Substitutions in a nanobody against a rhodanese domain-containing protein

The starting design was a 120-residue nanobody modelled against a rhodanese domain-containing protein from Alphaproteobacteria. All structures and binding outcomes were computed, and none was measured. Residues are numbered sequentially along each chain, not by an antibody scheme.

Target: MTSCSNTGIVENSTARAITVSEAHGVHGRAGVEFVDPRPLEAIEKTTGRIPGARLISMRDIEAGKLPAAFADRSLHVVTTCQAGPMASRAAAAFAELGFARVSWVDGGTQAWLEAGLPTIR

Starting design: EVQLVESGGGLVQPGGSLRLSCAASGFTFRYWDMHWVRQAPGKGLEWIGRITLNGDTTYAPSLKSLVTISRDNSKNTLYLQMNSLRAEDTATYYCVRDDGESPKIEDYHWGQGTTVTVSS

Structure prediction before any mutation:
């Protein structure tokens, strides 16, 4: 598993890395949706997922198969992974779908846990 | 086992108010977004609103002036306050945990519902 470093990370004008502190600051707010592109099994066997994070596969994101709440393209989408580049790839996919504000969590759920914040499985 | 048990339904006159409760058990309630959904007789599901784990709310536009969703994490309870009730508010009201594991709310964990009848 790779880290969420700049190596292998896809960036564009509407998608950027944010820190765990920044992610925590918007966590659970209306208009913000956390997304974890990992399959449930991987989440359960590793760090868990950030509470409230929706599980939307990379395939579904790329195809635009999203829950109804995502019809509002003004949502702030925050993608997460354990620590690898999948979160940045997911963020880029959301940006390609026209979401105005997209972020991924630098260091993923691993950094979230290291900051003392909870996950769920 | 995840359980959601709604209560507080019943017969109410038009113009009245009613507060529904949903008692949650079998999971760590404070970590989960929650929804209220209703179904009028012979009709499809109508989403009412969502409350995030942080307490922020979003409502269906047609209902936002008439309803308030709240939660009490210390009691593992979700609430729906309804005001200025009308006959079209007659429905079964469901508490739903946002599992986030499916794009469809129908696939989340649902309570059995509580029935509200608005009749003069």
């Amino acid at each position: 598993m790779t880290s969420c470093s700049n190596t292998g990370i896809v960036e564009n004008s509407t998608a950027r890395a944010i820190t765990v502190s920044e992610a925590h600051g918007v966590h659970g707010r209306a208009g913000v949706e956390f997304v974890d592109p990992r399959p449930l099994e991987a989440i359960e066997k590793t760090t868990g997922r950030i509470p409230g994070a929706r599980l939307i596969s990379m395939r579904d994101i790329e195809a635009g198969k999203l829950p109804a709440a995502f019809a509002d393209r003004s949502l702030h989408v925050v993608t997460t992974c354990q620590a690898g580049p999948m979160a940045s790839r997911a963020a880029a996919a959301f940006a390609e779908l026209g979401f105005a504000r997209v972020s991924w969590v630098d260091g993923g759920t691993q950094a979230w846990l290291e900051a003392g914040l909870p996950t769920i499985r | 086992e995840v359980q959601l048990v709604e209560s507080g339904g019943g017969l109410v006159q038009p113009g009245g108010s009613l507060r529904l409760s949903c008692a949650a058990s079998g999971f760590t309630f404070r970590y989960w977004d929650m929804h209220w959904v209703r179904q009028a007789p012979g009709k499809g599901l109508e989403w009412i609103g969502r409350i995030t784990l942080n307490g922020d709310t979003t409502y269906a536009p047609s209902l936002k002036s008439l309803v308030t969703i709240s939660r009490d994490n210390s009691k593992n309870t979700l609430y729906l306050q309804m005001n200025s009730l009308r006959a079209e508010d007659t429905a079964t009201y469901y508490c739903v945990r946002d599992d986030g594991e499916s794009p469809k709310i129908e696939d989340y964990h649902w309570g059995q519902g509580t029935t509200v009848t608005v009749s003069s």

In CDR1, Tyr31 rested on target Pro51, Pro118 and Ile120, with Trp32 also against Ile120. CDR2 residues Thr52, Leu53, Asn54 and Asp56 lined the target's His27–Ala30 loop, while Arg50 formed a salt bridge with target Glu33. In CDR3, Asp98 and Glu101 paired with target Arg54 and Arg49 respectively, and Pro103 lay on target Pro67. Hydrogen bonds ran from the Asp99 and Gly100 backbones to target Arg49 and Leu55, and from Tyr108 to target Arg54. This design was the first lead.

Design 1. Predicted binding under Leu53→Ile/Pro103→Asp was severely impaired. Leu53 had nestled against target His27, Gly28 and Pro51, and Pro103 against target Pro67. The variant could not be placed reliably. Altered branching or a new charge may have spoiled the packing, but their effects were not separated.

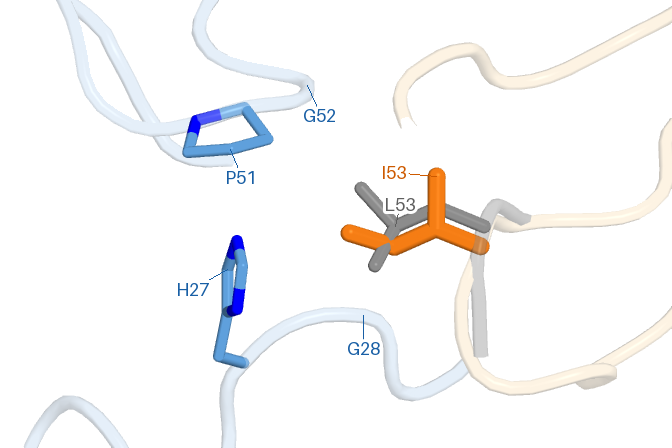
Leu53→Ile overlaid on the lead's pose near target His27, Gly28 and Pro51, with the old side chain gray, the new one orange and target residues blue. Throughout, dashed lines are the polar contacts of just the one model drawn; a bond that most other predictions lack is treated as absent in the text.

Design 2. Predicted affinity for the Thr52→Val/Asn54→Leu variant went down sharply, and no dependable complex emerged. Both original residues had touched target Gly28, with Thr52 hydrogen-bonding to its backbone. Hydrocarbon side chains cannot form such bonds, which may make them poor partners for this loop.

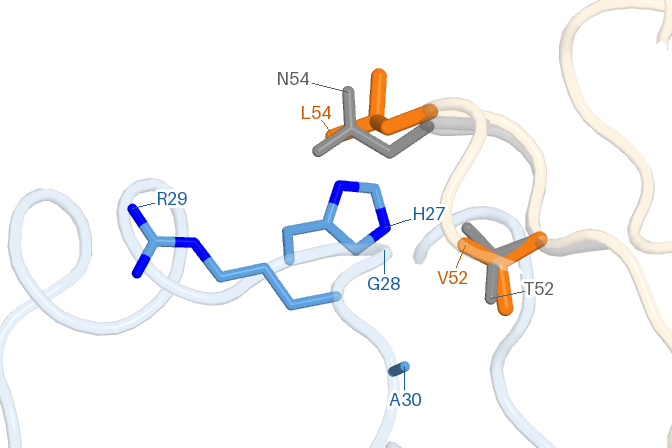
Thr52→Val/Asn54→Leu overlaid on the lead's pose beside target His27 through Ala30.

Design 3. Modelling placed Tyr31→Phe/Asn54→Ser far below the current lead. The substitutions removed a hydroxyl from the ring covering target Pro51, Pro118 and Ile120 and shortened the side chain at target Gly28. With the variant's position uncertain, contacts could not explain the loss.

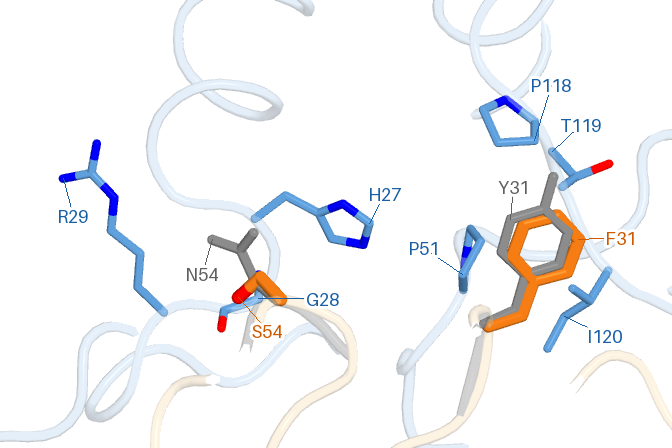
Tyr31→Phe/Asn54→Ser superposed on the lead's pose, with target Gly28, Pro51, Pro118 and Ile120.

Design 4. Under Arg50→Tyr, computed affinity fell steeply, leaving no credible binding geometry. Arg50 had paired with target Glu33 despite the nearby positive charge of target Arg54. A neutral ring would relieve that repulsion, but the salt bridge apparently mattered more.

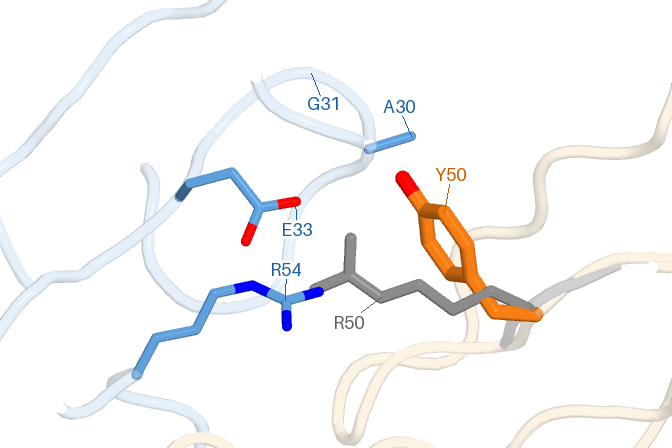
Arg50→Tyr overlaid on the lead's pose near target Glu33 and Arg54.

Design 5. Modelled binding under Arg50→His was greatly impaired, again without a reliable pose. Histidine is shorter than arginine and mostly uncharged at neutral pH, so it probably could not sustain the bridge to target Glu33 either.

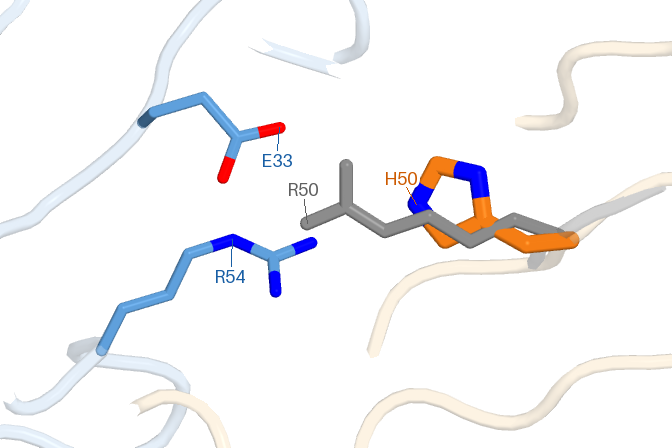
Arg50→His superposed on the lead's pose, with target Glu33 and Arg54.

Design 6. Predicted affinity for the Arg50→Lys/Tyr108→His variant dropped far, and its placement was uncertain. Lysine kept the charge that had faced target Glu33 but lacked arginine's broad hydrogen-bonding tip. Histidine replaced the tyrosine bonded to target Arg54. Either change could have contributed.

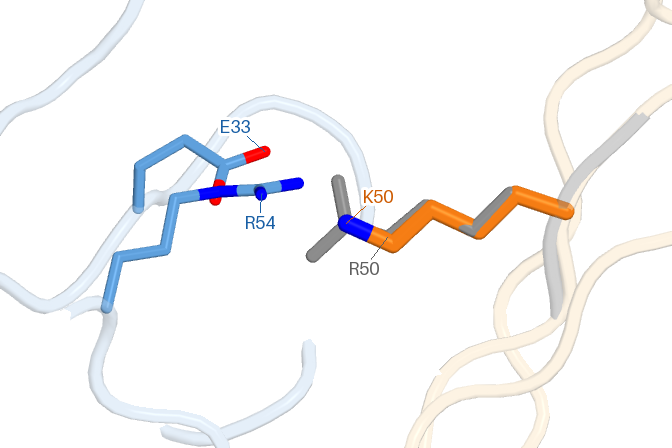
Arg50→Lys overlaid on the lead's pose beside target Glu33 and Arg54.

Design 7. The calculation put Glu101→Asp above the current lead. Glu101 had bridged to target Arg49 and leaned on target Leu55, whereas the shorter aspartate hardly reached either. Elsewhere, binder Asn54 gained a hydrogen bond to the target's His27 backbone, and binder Leu53 lost contact with target Gly28. The nanobody may have settled differently, though the contacts did not clearly explain the gain. Asp101 was carried forward.

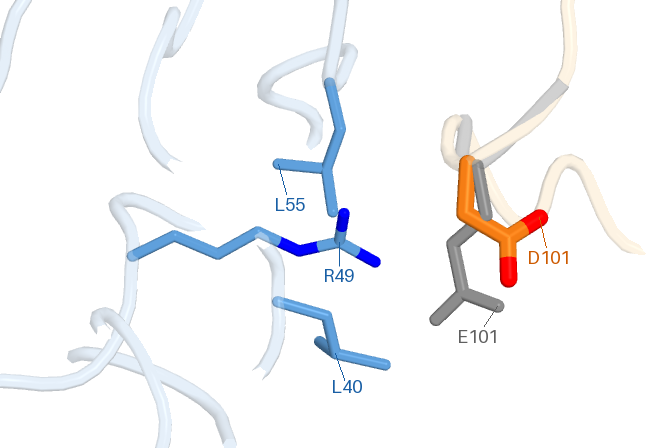
Glu101→Asp with target Leu40, Arg49 and Leu55.

Design 8. Under Pro103→Tyr, expected affinity went down heavily. Proline had sat against target Pro67, and the variant had no trustworthy pose. In this CDR3 sequence, losing proline's rigidity or adding a bulky ring may have unsettled the loop.

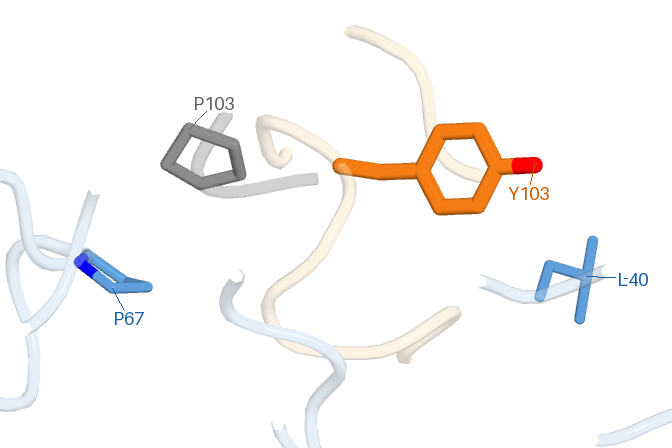
Pro103→Tyr overlaid on the lead's pose near target Leu40 and Pro67.

Design 9. Predicted binding under Gly100→Tyr/Pro103→Tyr was greatly improved. Tyr100 kept the main-chain hydrogen bond with target Leu55 and added packing against target Gly52, Ala53 and Ile120. Tyr103 covered target Leu66 and Pro67 and hydrogen-bonded to target Asp60. Binder Asp101 formed a salt bridge with target Arg49, while binder Asp99 lost its backbone bond to that residue. Since Tyr103 alone had fared badly, Tyr100 made the difference, perhaps by anchoring the loop so that both rings fitted. Tyr100 was not tested with Pro103, however. This design became the lead.

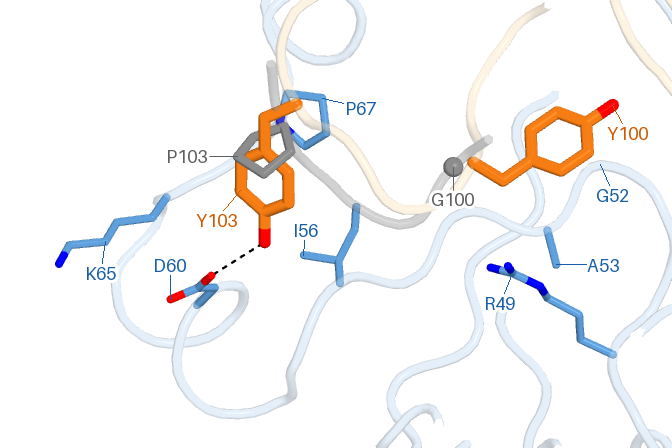
Gly100→Tyr/Pro103→Tyr with target Arg49, Gly52, Ala53, Asp60 and Pro67.

Design 10. Computed affinity for the Asp56→Gln variant went down. Asp56 had contacted target Arg29 and Ala30 and hydrogen-bonded to the Ala30 backbone. Glutamine kept only the Arg29 contact, suggesting that the short carboxylate suited this loop better than a longer, neutral amide.

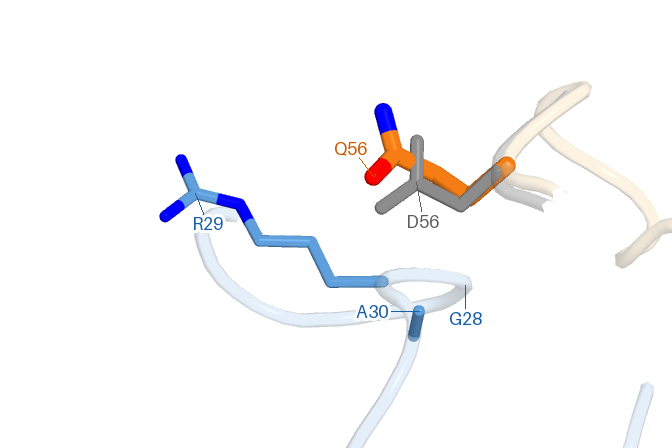
Asp56→Gln beside target Gly28, Arg29 and Ala30.

Design 11. Modelling ranked Thr58→Ile/Asp98→Trp far beneath the current lead, with no convincing pose. Thr58 had only grazed target Ala30, while Asp98 had formed a salt bridge with target Arg54. Trading that charge for a large ring was the likelier cause, although it was not isolated.

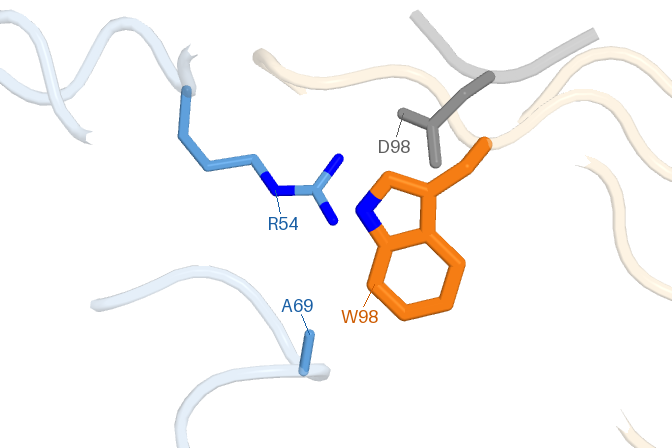
Asp98→Trp with target Arg54 and Ala69.

Design 12. Under Tyr100→Ser/Tyr108→His, predicted affinity fell sharply. Serine retained the backbone bond with target Leu55 and touched target Arg54, but the ring's packing on target Gly52, Ala53 and Ile120 was gone. Binder Asp101 also lost its bridge to target Arg49. Tyr108 only brushed target Arg54 in the lead and His108 made no lasting contact, so position 100 probably mattered more.

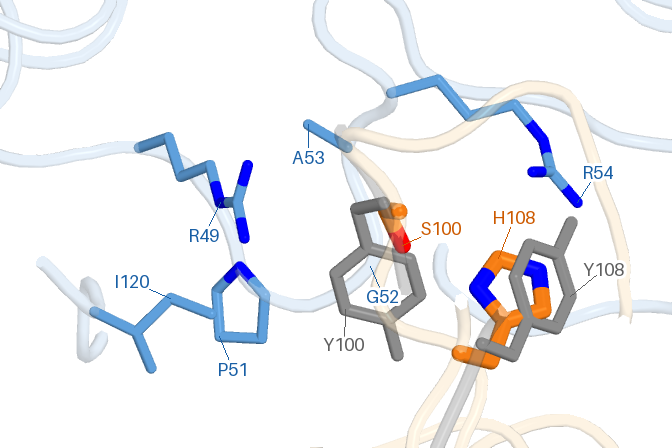
Tyr100→Ser/Tyr108→His with target Arg49, Gly52, Ala53, Arg54 and Ile120.

Design 13. Modelled binding under Tyr100→Ser/Tyr103→Asp was badly impaired. Ser100 behaved as before. Asp103 still met target Pro67 but lost Leu66 and the hydrogen bond to Asp60, whose charge may have repelled it. Target Arg49 regained its bond to the binder's Asp99 backbone and lost its bridge to binder Asp101. Backbone bonds apparently could not compensate for the missing rings.

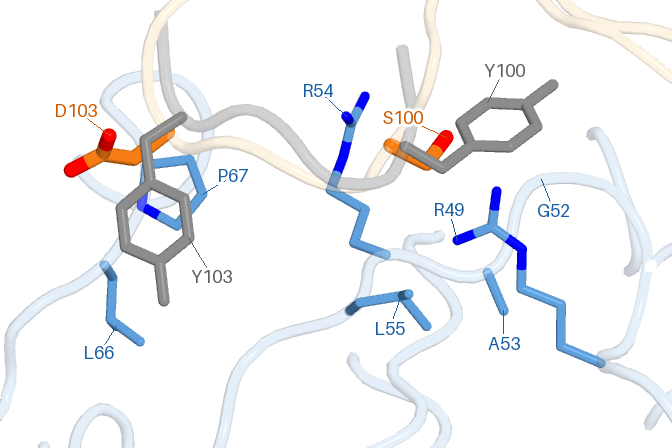
Tyr100→Ser/Tyr103→Asp with target Arg49, Arg54, Leu55, Leu66 and Pro67.

Design 14. Expected affinity for the Asn54→Gln/Asp98→Trp variant dropped steeply, and the complex could not be modelled with confidence. Glutamine lengthened the amide side chain at target His27 and Gly28, while tryptophan removed the acidic partner of target Arg54. The resemblance to design 11 pointed to Trp98 without clearing Gln54.

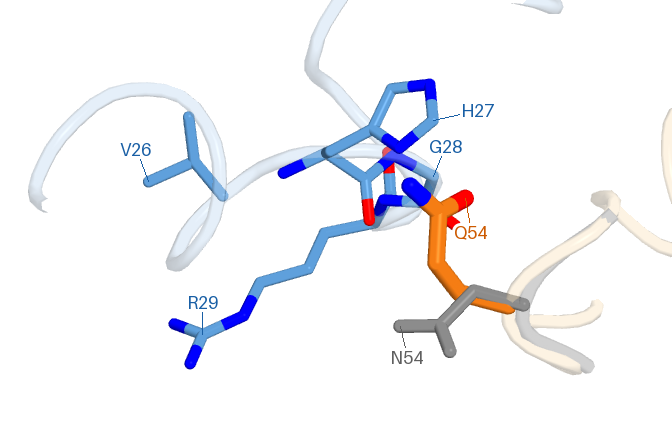
Asn54→Gln overlaid on the lead's pose beside target Val26 through Arg29.

Design 15. The prediction placed Tyr31→Glu/Arg50→Lys below the current lead. Glu31 still touched target Ile120 but lost Pro51 and Pro118, nonpolar partners that probably suit a ring better than a carboxylate. Lys50 kept the bridge to target Glu33, still close to target Arg54, and binder Tyr103 gained contact with target Lys65. Lysine could therefore make the charge pair in this background, though it may still have shared in the loss.

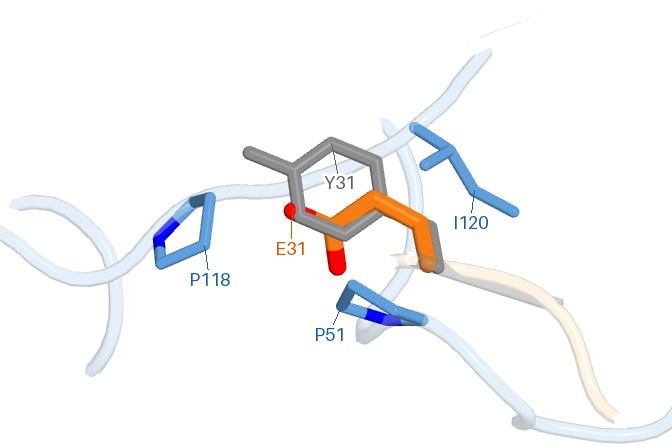
Tyr31→Glu with target Pro51, Pro118 and Ile120.

Design 9 was the best overall, carrying Gly100→Tyr/Glu101→Asp/Pro103→Tyr. Its predicted binding was far better than that of the starting design, and its interface was modelled with confidence.

Final design: EVQLVESGGGLVQPGGSLRLSCAASGFTFRYWDMHWVRQAPGKGLEWIGRITLNGDTTYAPSLKSLVTISRDNSKNTLYLQMNSLRAEDTATYYCVRDDYDSYKIEDYHWGQGTTVTVSS

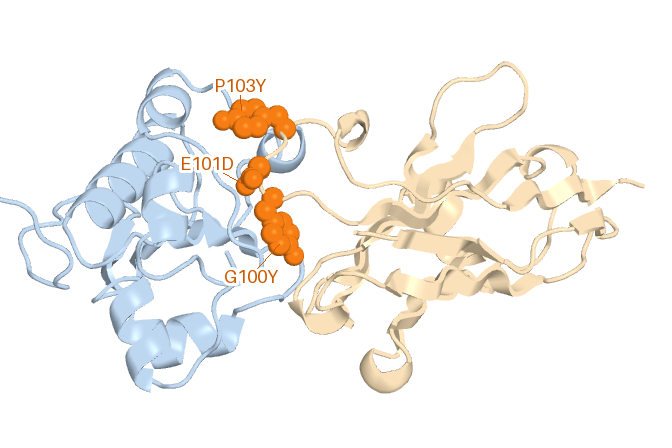
The final complex, with the target pale blue, the binder pale orange and the side chains that differ from the start as orange spheres.

Against this target, the predictions favored a CDR3 combining aromatic packing with charge pairing. Tyr100 lay on target Gly52, Ala53 and Ile120 with its backbone bonded to Leu55, Tyr103 engaged target Asp60, Leu66 and Pro67, and aspartates at 98 and 101 met target Arg54 and Arg49. In CDR2 they favored a positive residue at 50, with arginine best supported, opposite target Glu33. Short polar side chains at 52, 54 and 56 bonded to the backbone of the target's His27–Ala30 loop, while binder Tyr31, Trp32 and Leu53 covered the nonpolar surface around target Pro51, Pro118 and Ile120.

The predictions disfavored tyrosine or histidine at binder position 50, glutamine at 56, and Tyr103 with glycine still at 100. On the weaker evidence of paired substitutions, they also argued against hydrophobic residues at 52 and 54, tryptophan at 98, serine at 100, and acids at 31 or 103.